# Reading a nanobody interface on KhpA

KhpA is a bacterial RNA-binding protein. The site in question spans a helical face rich in arginine, an adjoining loop and a neighboring strand.

Target sequence: MKELLHYIVEFLVDSPKEIQITEVKGEGTLILELAVKPDDIGKVIGREGQTVRAIRTILNAASGNTGKRVVLEILE

Starting nanobody: QVQLVESGGGLVQAGGSLRLSCAASGFTGSILDIHWYRQAPGKEREWVAAIFIYTGSIHYADSVKGRFTISRDNAKNTVYLQMNSLKPEDTAVYYCNVDEMDDDGELYAYWGQGTQVTVSA

Backbone model:
């Protein structure tokens, strides 16, 4: 999941070397905490939230075999 | 069932302040994040600020950093946008947006009707 998220975000941001992803496991939930350069946060969110919603859709579709819900959150 | 109600807009002179509110109700799933967007006449809607519920992290567009503050009152399920040092360029309709995920991982997006902010020179 972490590698999939990193791959997608590499194409969205201007500073891909600043991408940091942390996995935090909870009960029935996997939290992916994404950090990017502050100037790139809007690129990850996208117009009207379309980009972050598309990423979440892909991550949850890819996680279907694990039985866990995937939550993407952006760190400060 | 889901309702997002923005309030607090109005007319203010440049350099002034306004506080916007977004009251949220009727959610049955997990609220993931709450955003403020704005749309000026003749322009596309642009992202302004976000609060991410799981981590509590807060982010701002470059154009508003240092001037706007997003906050949340969990007891009232309300999000605020404190706008200071307002400029004519901040004139727009401001929208509250909430992303929700249900237990099956299905995603839903909700928008308020917007509140007008007008900043005169």

Numbering runs sequentially along each chain, not by an antibody scheme. All structures and changes in binding are predictions, not measurements.

Mutations are always in the nanobody, whose variable loops are CDR1, CDR2 and CDR3. Each mutant is built on and compared with the current lead, initially the starting design.

## Leucine 32 to methionine, phenylalanine 52 to leucine, threonine 55 to proline, aspartate 102 to asparagine

Problem: What happens when all three loops change together?

Solution: The mutant ranks far lower, and its position on the target is uncertain. Proline cannot donate hydrogen bonds, so it may disrupt Thr55's bonding to target Glu73, but any of the mutations could contribute.

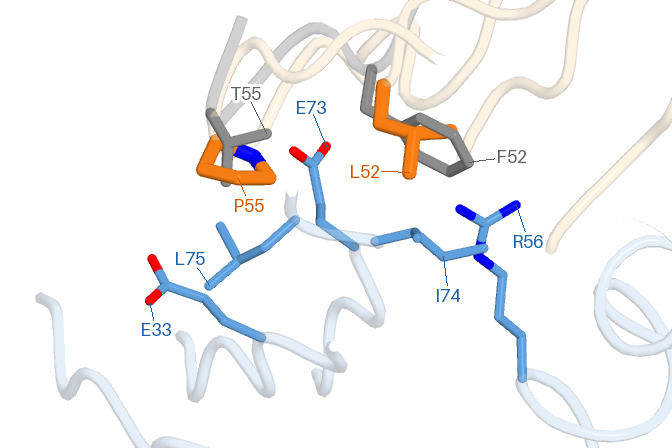
Threonine 55 to proline and phenylalanine 52 to leucine, overlaid on the earlier pose near target Glu73 and Ile74, with old side chains gray, new ones orange and target residues blue. Dashes in these pictures mark polar contacts in a single prediction; only those that persist from model to model count as bonds in the text.

## Aspartate 104 to serine

Problem: Does this CDR3 charge matter?

Solution: Predicted binding is essentially unchanged, and the current lead stays. Neither side chain keeps steady contact with KhpA.

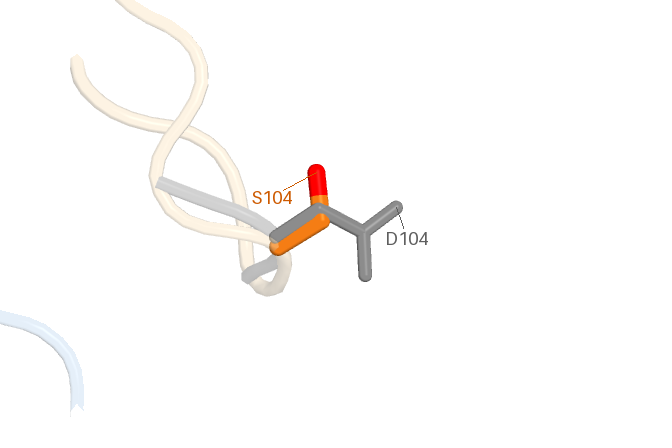
Aspartate 104 to serine, with no target residue close enough to draw.

## Serine 57 to alanine, isoleucine 58 to lysine, alanine 109 to aspartate

Problem: What comes of removing a CDR2 hydroxyl while adding two charges?

Solution: The combination is predicted to strengthen binding and becomes the current lead. Asp109 adds a salt bridge to target Arg53, and Lys58 makes a backbone hydrogen bond with target Glu76. These gains may outweigh losing Ser57's bond to the target Ile74 backbone, though no mutation is tested alone.

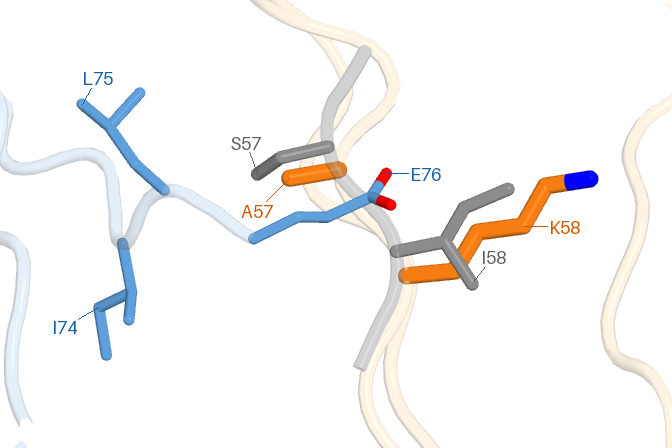
Serine 57 to alanine and isoleucine 58 to lysine beside target Ile74, Leu75 and Glu76.

## Tyrosine 54 to isoleucine

Problem: Can a branched side chain replace this CDR2 ring?

Solution: The mutant is superior by the score and takes over as the current lead. Ile54 gives up a backbone hydrogen bond to target Glu73 but packs against target Val71 as well as Ile31 and Glu73. A compact hydrocarbon plausibly fits this partly hydrophobic patch better.

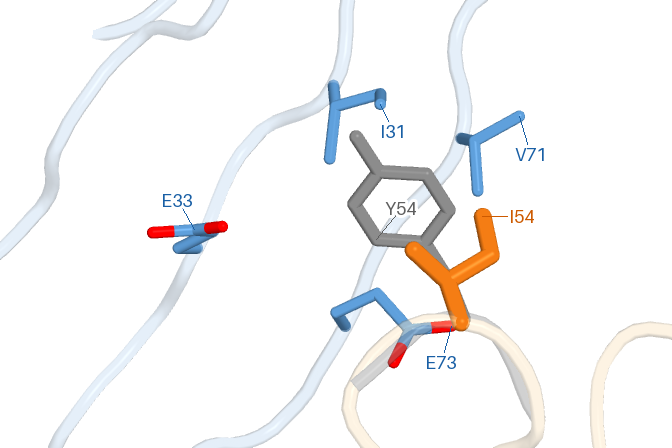
Tyrosine 54 to isoleucine among target Ile31, Val71 and Glu73.

## Leucine 32 to proline, alanine 57 to valine, aspartate 99 to histidine

Problem: How does the interface take one mutation in each loop?

Solution: The mutant is far inferior by the score, with no dependable placement. Histidine removes the negative charge with which Asp99 pairs to target Arg53 and Arg56, while proline could distort CDR1 where Leu32 meets target Arg56 and Val71.

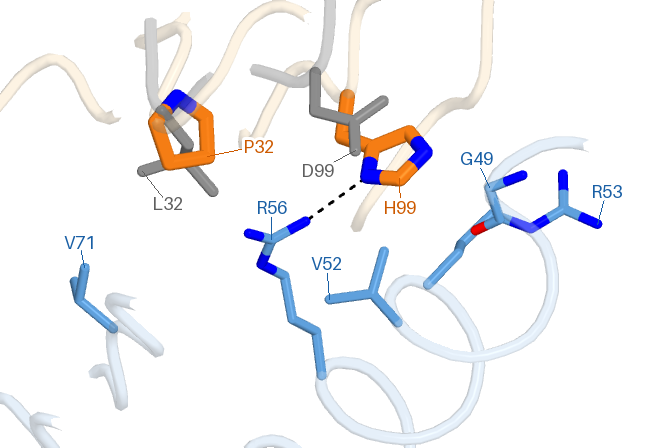
Aspartate 99 to histidine and leucine 32 to proline near target Arg53, Arg56 and Val71.

## Aspartate 33 to leucine

Problem: Must this CDR1 residue be acidic?

Solution: The ranking hardly moves, so Asp33 stays. Its salt bridge with target Arg56 gives way to leucine packing on the same residue. Arginine has a hydrocarbon stem beneath its charged tip, which may make the exchange even.

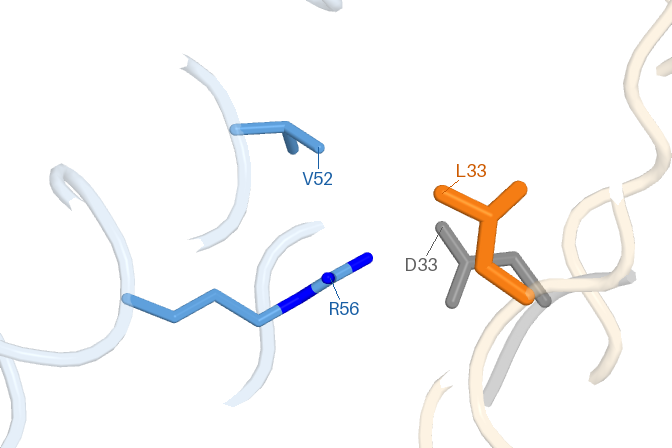
Aspartate 33 to leucine beside target Val52 and Arg56.

## Leucine 32 to tryptophan, phenylalanine 52 to arginine, isoleucine 54 to valine, histidine 59 to valine

Problem: What follows from reshaping CDR1 and CDR2 together?

Solution: Affinity is expected to fall sharply, and no reliable binding arrangement emerges. All these positions rest on the target strand in the current lead. Phe52's packing on target Glu73 and Ile74 and His59's hydrogen bond to the Ile74 backbone are both put at risk.

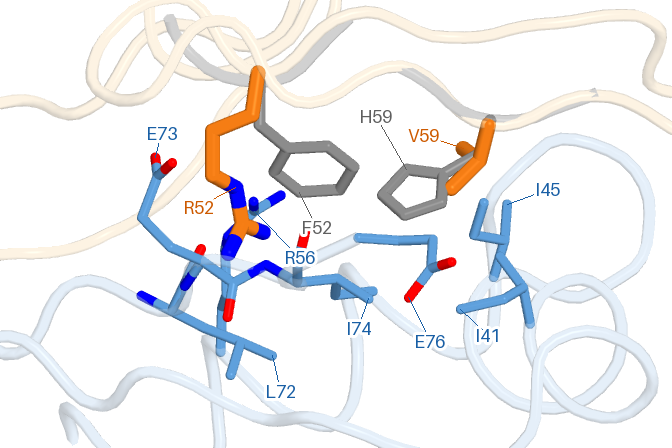
Phenylalanine 52 to arginine and histidine 59 to valine, overlaid on the earlier pose near target Ile41, Glu73 and Ile74.

## Alanine 57 to serine, lysine 58 to threonine, methionine 101 to glutamine, aspartate 109 to proline

Problem: How do neutral polar groups and a CDR3 proline fare?

Solution: The mutant ranks far lower. Ser57 hydrogen-bonds to the target Ile74 backbone, and Gln101 to target Arg69 and the Val70 backbone. However, binder Asp99 loses its salt bridge to Arg56, and binder Asp102 its backbone bond to Arg69. Proline may have shifted CDR3, but that is an inference.

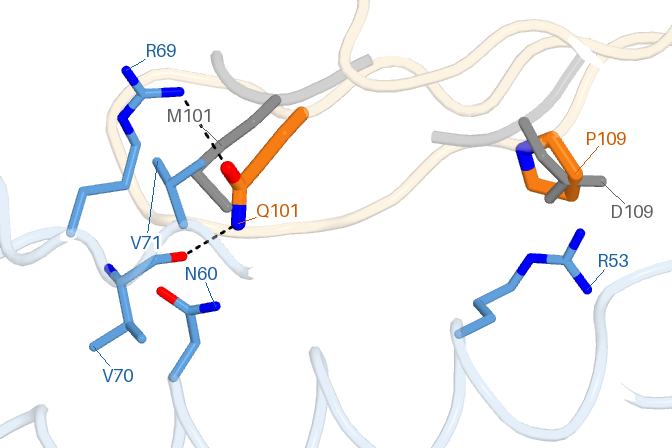
Methionine 101 to glutamine and aspartate 109 to proline with target Arg53, Arg69 and Val70.

## Isoleucine 54 to threonine, threonine 55 to phenylalanine, aspartate 99 to tyrosine

Problem: Is there room for rings in CDR2 and CDR3?

Solution: These mutations are predicted to weaken binding greatly. Phe55 loses Thr55's hydrogen bonds to target Glu73. Thr54 bonds to Glu73 instead but leaves target Ile31 and Val71. Tyr99 lies against target Arg53 and Arg56 without the former salt bridges. The losses cannot be weighed separately.

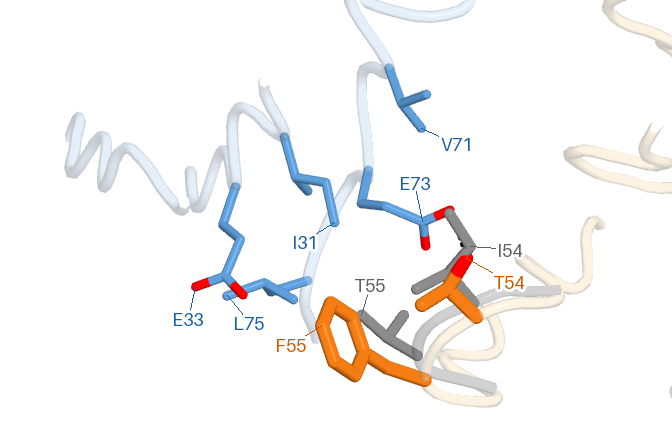
Threonine 55 to phenylalanine and isoleucine 54 to threonine near target Ile31, Val71 and Glu73.

## Leucine 32 to tyrosine, isoleucine 53 to glutamate, aspartate 99 to glutamate

Problem: What do a CDR1 ring and two glutamates bring?

Solution: The mutant is far inferior by the score and cannot be placed with confidence. Tyrosine may crowd Leu32's spot against target Arg56 and Val71. Ile53 only grazes target Glu73, but glutamate there could repel it. Glu99 keeps its charge with a longer reach.

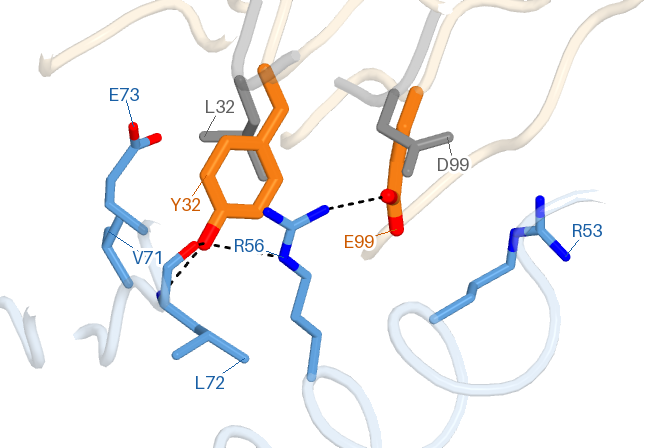
Leucine 32 to tyrosine and aspartate 99 to glutamate near target Arg53, Arg56 and Val71.

## Aspartate 33 to glutamate, alanine 57 to proline

Problem: What about a longer CDR1 acid and a stiffer CDR2?

Solution: The pair is expected to reduce affinity. Glu33 preserves the salt bridge to target Arg56, and Pro57 extends its packing from target Leu75 to Ile74 and Glu76. Binder Ile54 loses contact with target Glu73, however, hinting that the loop has moved.

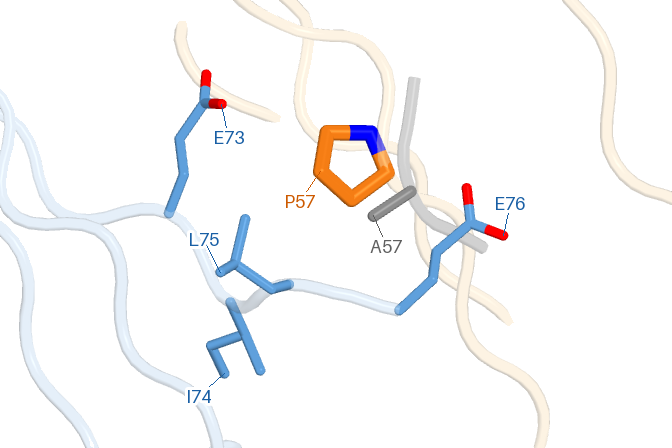
Alanine 57 to proline beside target Ile74, Leu75 and Glu76.

## Aspartate 109 to alanine

Problem: What if this CDR3 position reverts?

Solution: It ranks about level, and Asp109 stays. Both residues pack on target Arg53, and the earlier salt bridge is absent in this lead. The charge appears dispensable here.

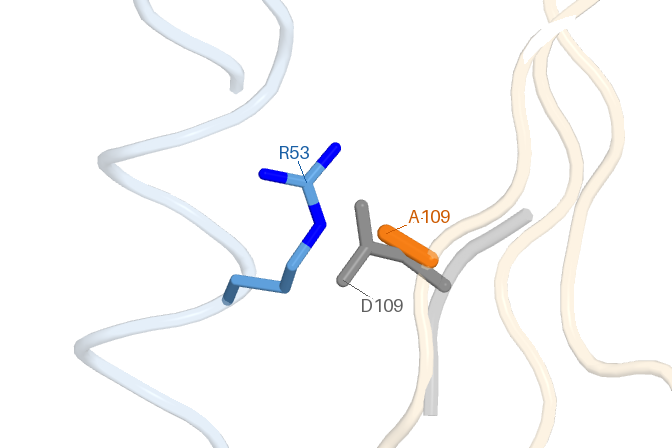
Aspartate 109 to alanine beside target Arg53.

## Isoleucine 54 to arginine, lysine 58 to threonine, methionine 101 to glutamate, aspartate 109 to serine

Problem: What happens when charges move around CDR2 and CDR3?

Solution: Predicted binding weakens greatly, and the complex has no trustworthy arrangement. Charged groups replace Ile54 and Met101, both of which pack on target Val71. Burying charge there could be costly, though the cause is unresolved.

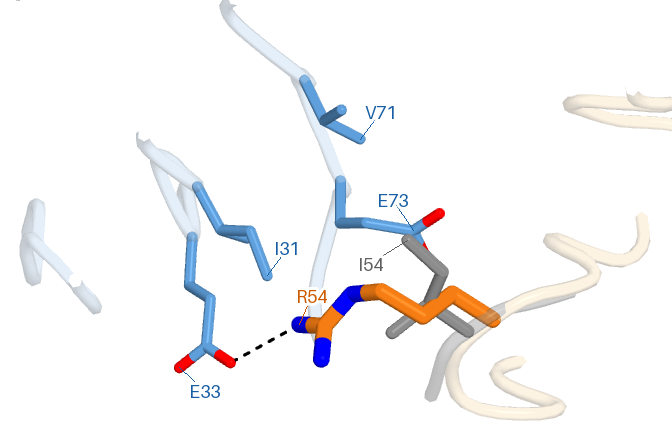
Isoleucine 54 to arginine near target Ile31, Val71 and Glu73.

## Isoleucine 54 to phenylalanine

Problem: Does a ring without tyrosine's hydroxyl suit this position?

Solution: The mutant ranks lower. Phe54 gains a backbone hydrogen bond to target Glu73 but no longer packs on target Ile31 or Val71. Both rings trail isoleucine, suggesting that shape matters beyond hydrophobicity.

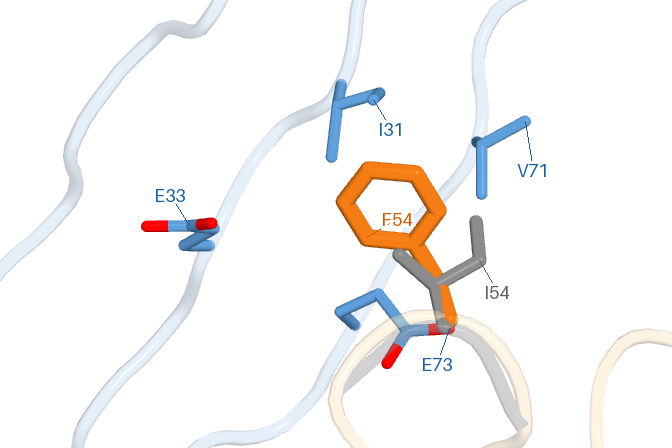
Isoleucine 54 to phenylalanine near target Ile31, Val71 and Glu73.

## Isoleucine 54 to phenylalanine, methionine 101 to glutamine, leucine 107 to glutamate, aspartate 109 to proline

Problem: How does that ring fare alongside an altered CDR3?

Solution: The mutant is inferior by the score. Phe54 now retains the packing on target Ile31 and Val71, Glu107 forms a salt bridge with target Arg56, and Gln101 trades packing for hydrogen bonds to target Arg69 and Val70. Binder Asp102 loses its backbone bond to Arg69, but the contacts do not clearly explain the decline.

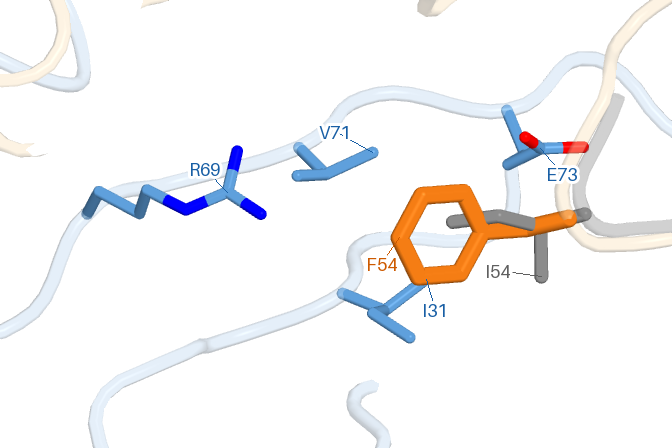
Isoleucine 54 to phenylalanine, in the combined mutant, near target Ile31, Val71 and Glu73.

## Threonine 55 to serine, aspartate 99 to asparagine

Problem: What comes of trimming a CDR2 methyl and neutralizing a CDR3 acid?

Solution: The pair is expected to enhance affinity and becomes the current lead. Ser55 keeps the hydrogen bonds to target Glu73, while Asn99 packs on target Arg53 without the salt bridges to Arg53 and Arg56. Binder Tyr37, Trp47 and His59 gain packing on target Arg47, Ile41 and Leu75, respectively. The nanobody may sit more snugly, and Asp99's charge is evidently not required.

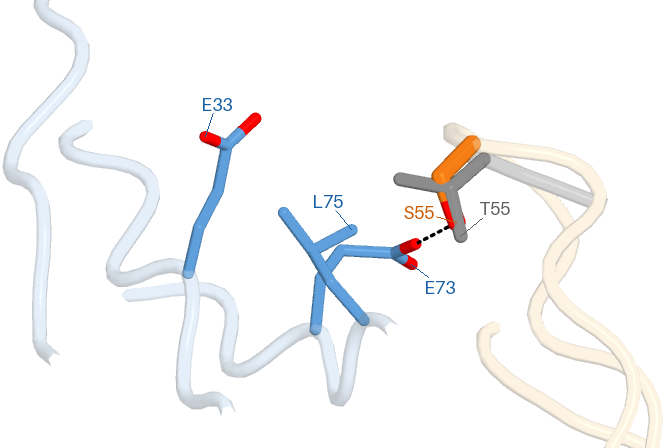
Threonine 55 to serine near target Glu33, Glu73 and Leu75.

## Histidine 35 to phenylalanine, isoleucine 54 to arginine, leucine 107 to isoleucine, aspartate 109 to asparagine

Problem: How do these mutations across all three loops compare?

Solution: They are predicted to weaken binding. Phe35 adds packing on target Val52, Arg54 on target Ile31, and Ile107 on target Arg53. Yet Asn109 lacks the Arg53 salt bridge that Asp109 makes in this lead. Position 54 and binder His59 also lose hydrogen bonds to target Glu73 and Ile74, suggesting poorer strand contact.

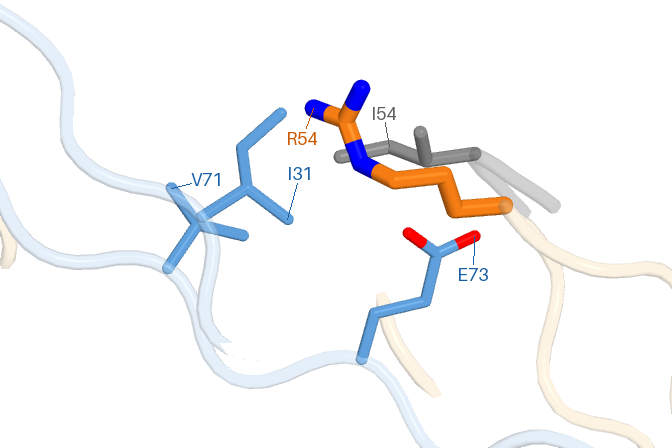
Isoleucine 54 to arginine near target Ile31, Val71 and Glu73.

## Alanine 57 to serine, methionine 101 to glutamine, aspartate 102 to threonine, aspartate 104 to serine

Problem: What do neutral polar residues in CDR2 and CDR3 do here?

Solution: The mutant ranks higher and becomes the current lead. Gln101 keeps methionine's packing on target Arg69 and adds hydrogen bonds to it and the Val70 backbone. Thr102 preserves the backbone bond to Arg69, Ser57 reaches target Glu76, and Ser104 makes no lasting contact. Glutamine plausibly helps, but it also appears in lower-ranked mutants carrying Pro109 and is never tested alone.

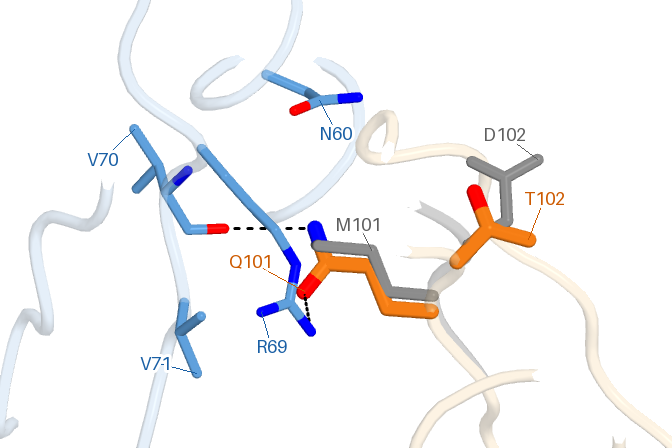
Methionine 101 to glutamine and aspartate 102 to threonine beside target Arg69, Val70 and Val71.

## Leucine 107 to arginine

Problem: Does a long, basic side chain suit this CDR3 position?

Solution: It is expected to reduce affinity severely, so Leu107 stays. Arg107 keeps the packing on target Arg56, reaches target Thr57 and Asn60, and hydrogen-bonds to Thr57. Positive charge beside Arg56 probably costs more than these contacts return.

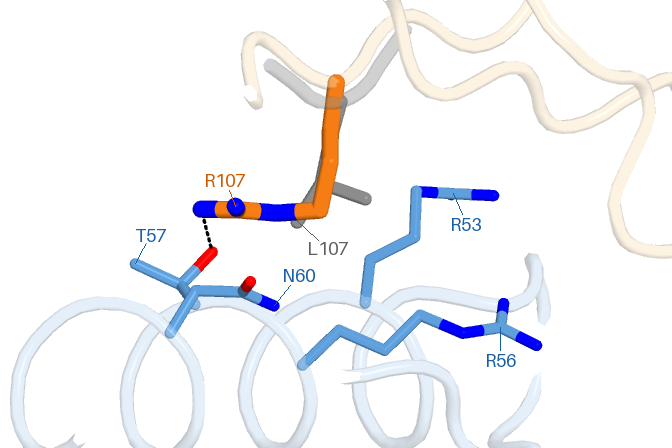
Leucine 107 to arginine among target Arg53, Arg56, Thr57 and Asn60.

## The resulting nanobody

The best design is the lead that introduces Gln101, Thr102 and Ser104 and restores Ser57. It also carries Ile54, Ser55, Lys58, Asn99 and Asp109. It ranks far higher than the start, with a confidently predicted interface.

Final sequence: QVQLVESGGGLVQAGGSLRLSCAASGFTGSILDIHWYRQAPGKEREWVAAIFIISGSKHYADSVKGRFTISRDNAKNTVYLQMNSLKPEDTAVYYCNVNEQTDSGELYDYWGQGTQVTVSA

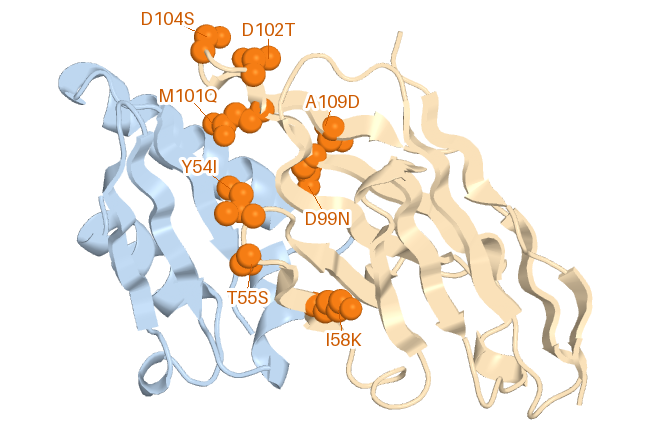
The final complex, with the target pale blue, the nanobody pale orange and side chains that differ from the start as orange spheres.

## What KhpA wants from a binder

Along target Glu73 to Glu76, the predictions favor branched isoleucine over a ring at binder position 54 and a small hydroxyl at 55, with Phe52 and His59 retained. Gln101 and Thr102 supply hydrogen bonds around target Arg69.

Facing target Arg53 and Arg56, they favor leucine at 107 and keep Leu32, whose replacements all occur in far lower-ranked combinations. Acids at binder positions 33, 99 and 109 can form salt bridges, but each proves replaceable in some setting.

Binder His35 and Trp47 pack on target Ile45, while framework Tyr37, Glu44, Arg45 and Trp111 hold the loop at target Arg47 and Glu48. The framework itself is never varied.

The predictions argue against arginine at 107 and, less certainly because they occur only in combinations, new prolines in the contacting loops.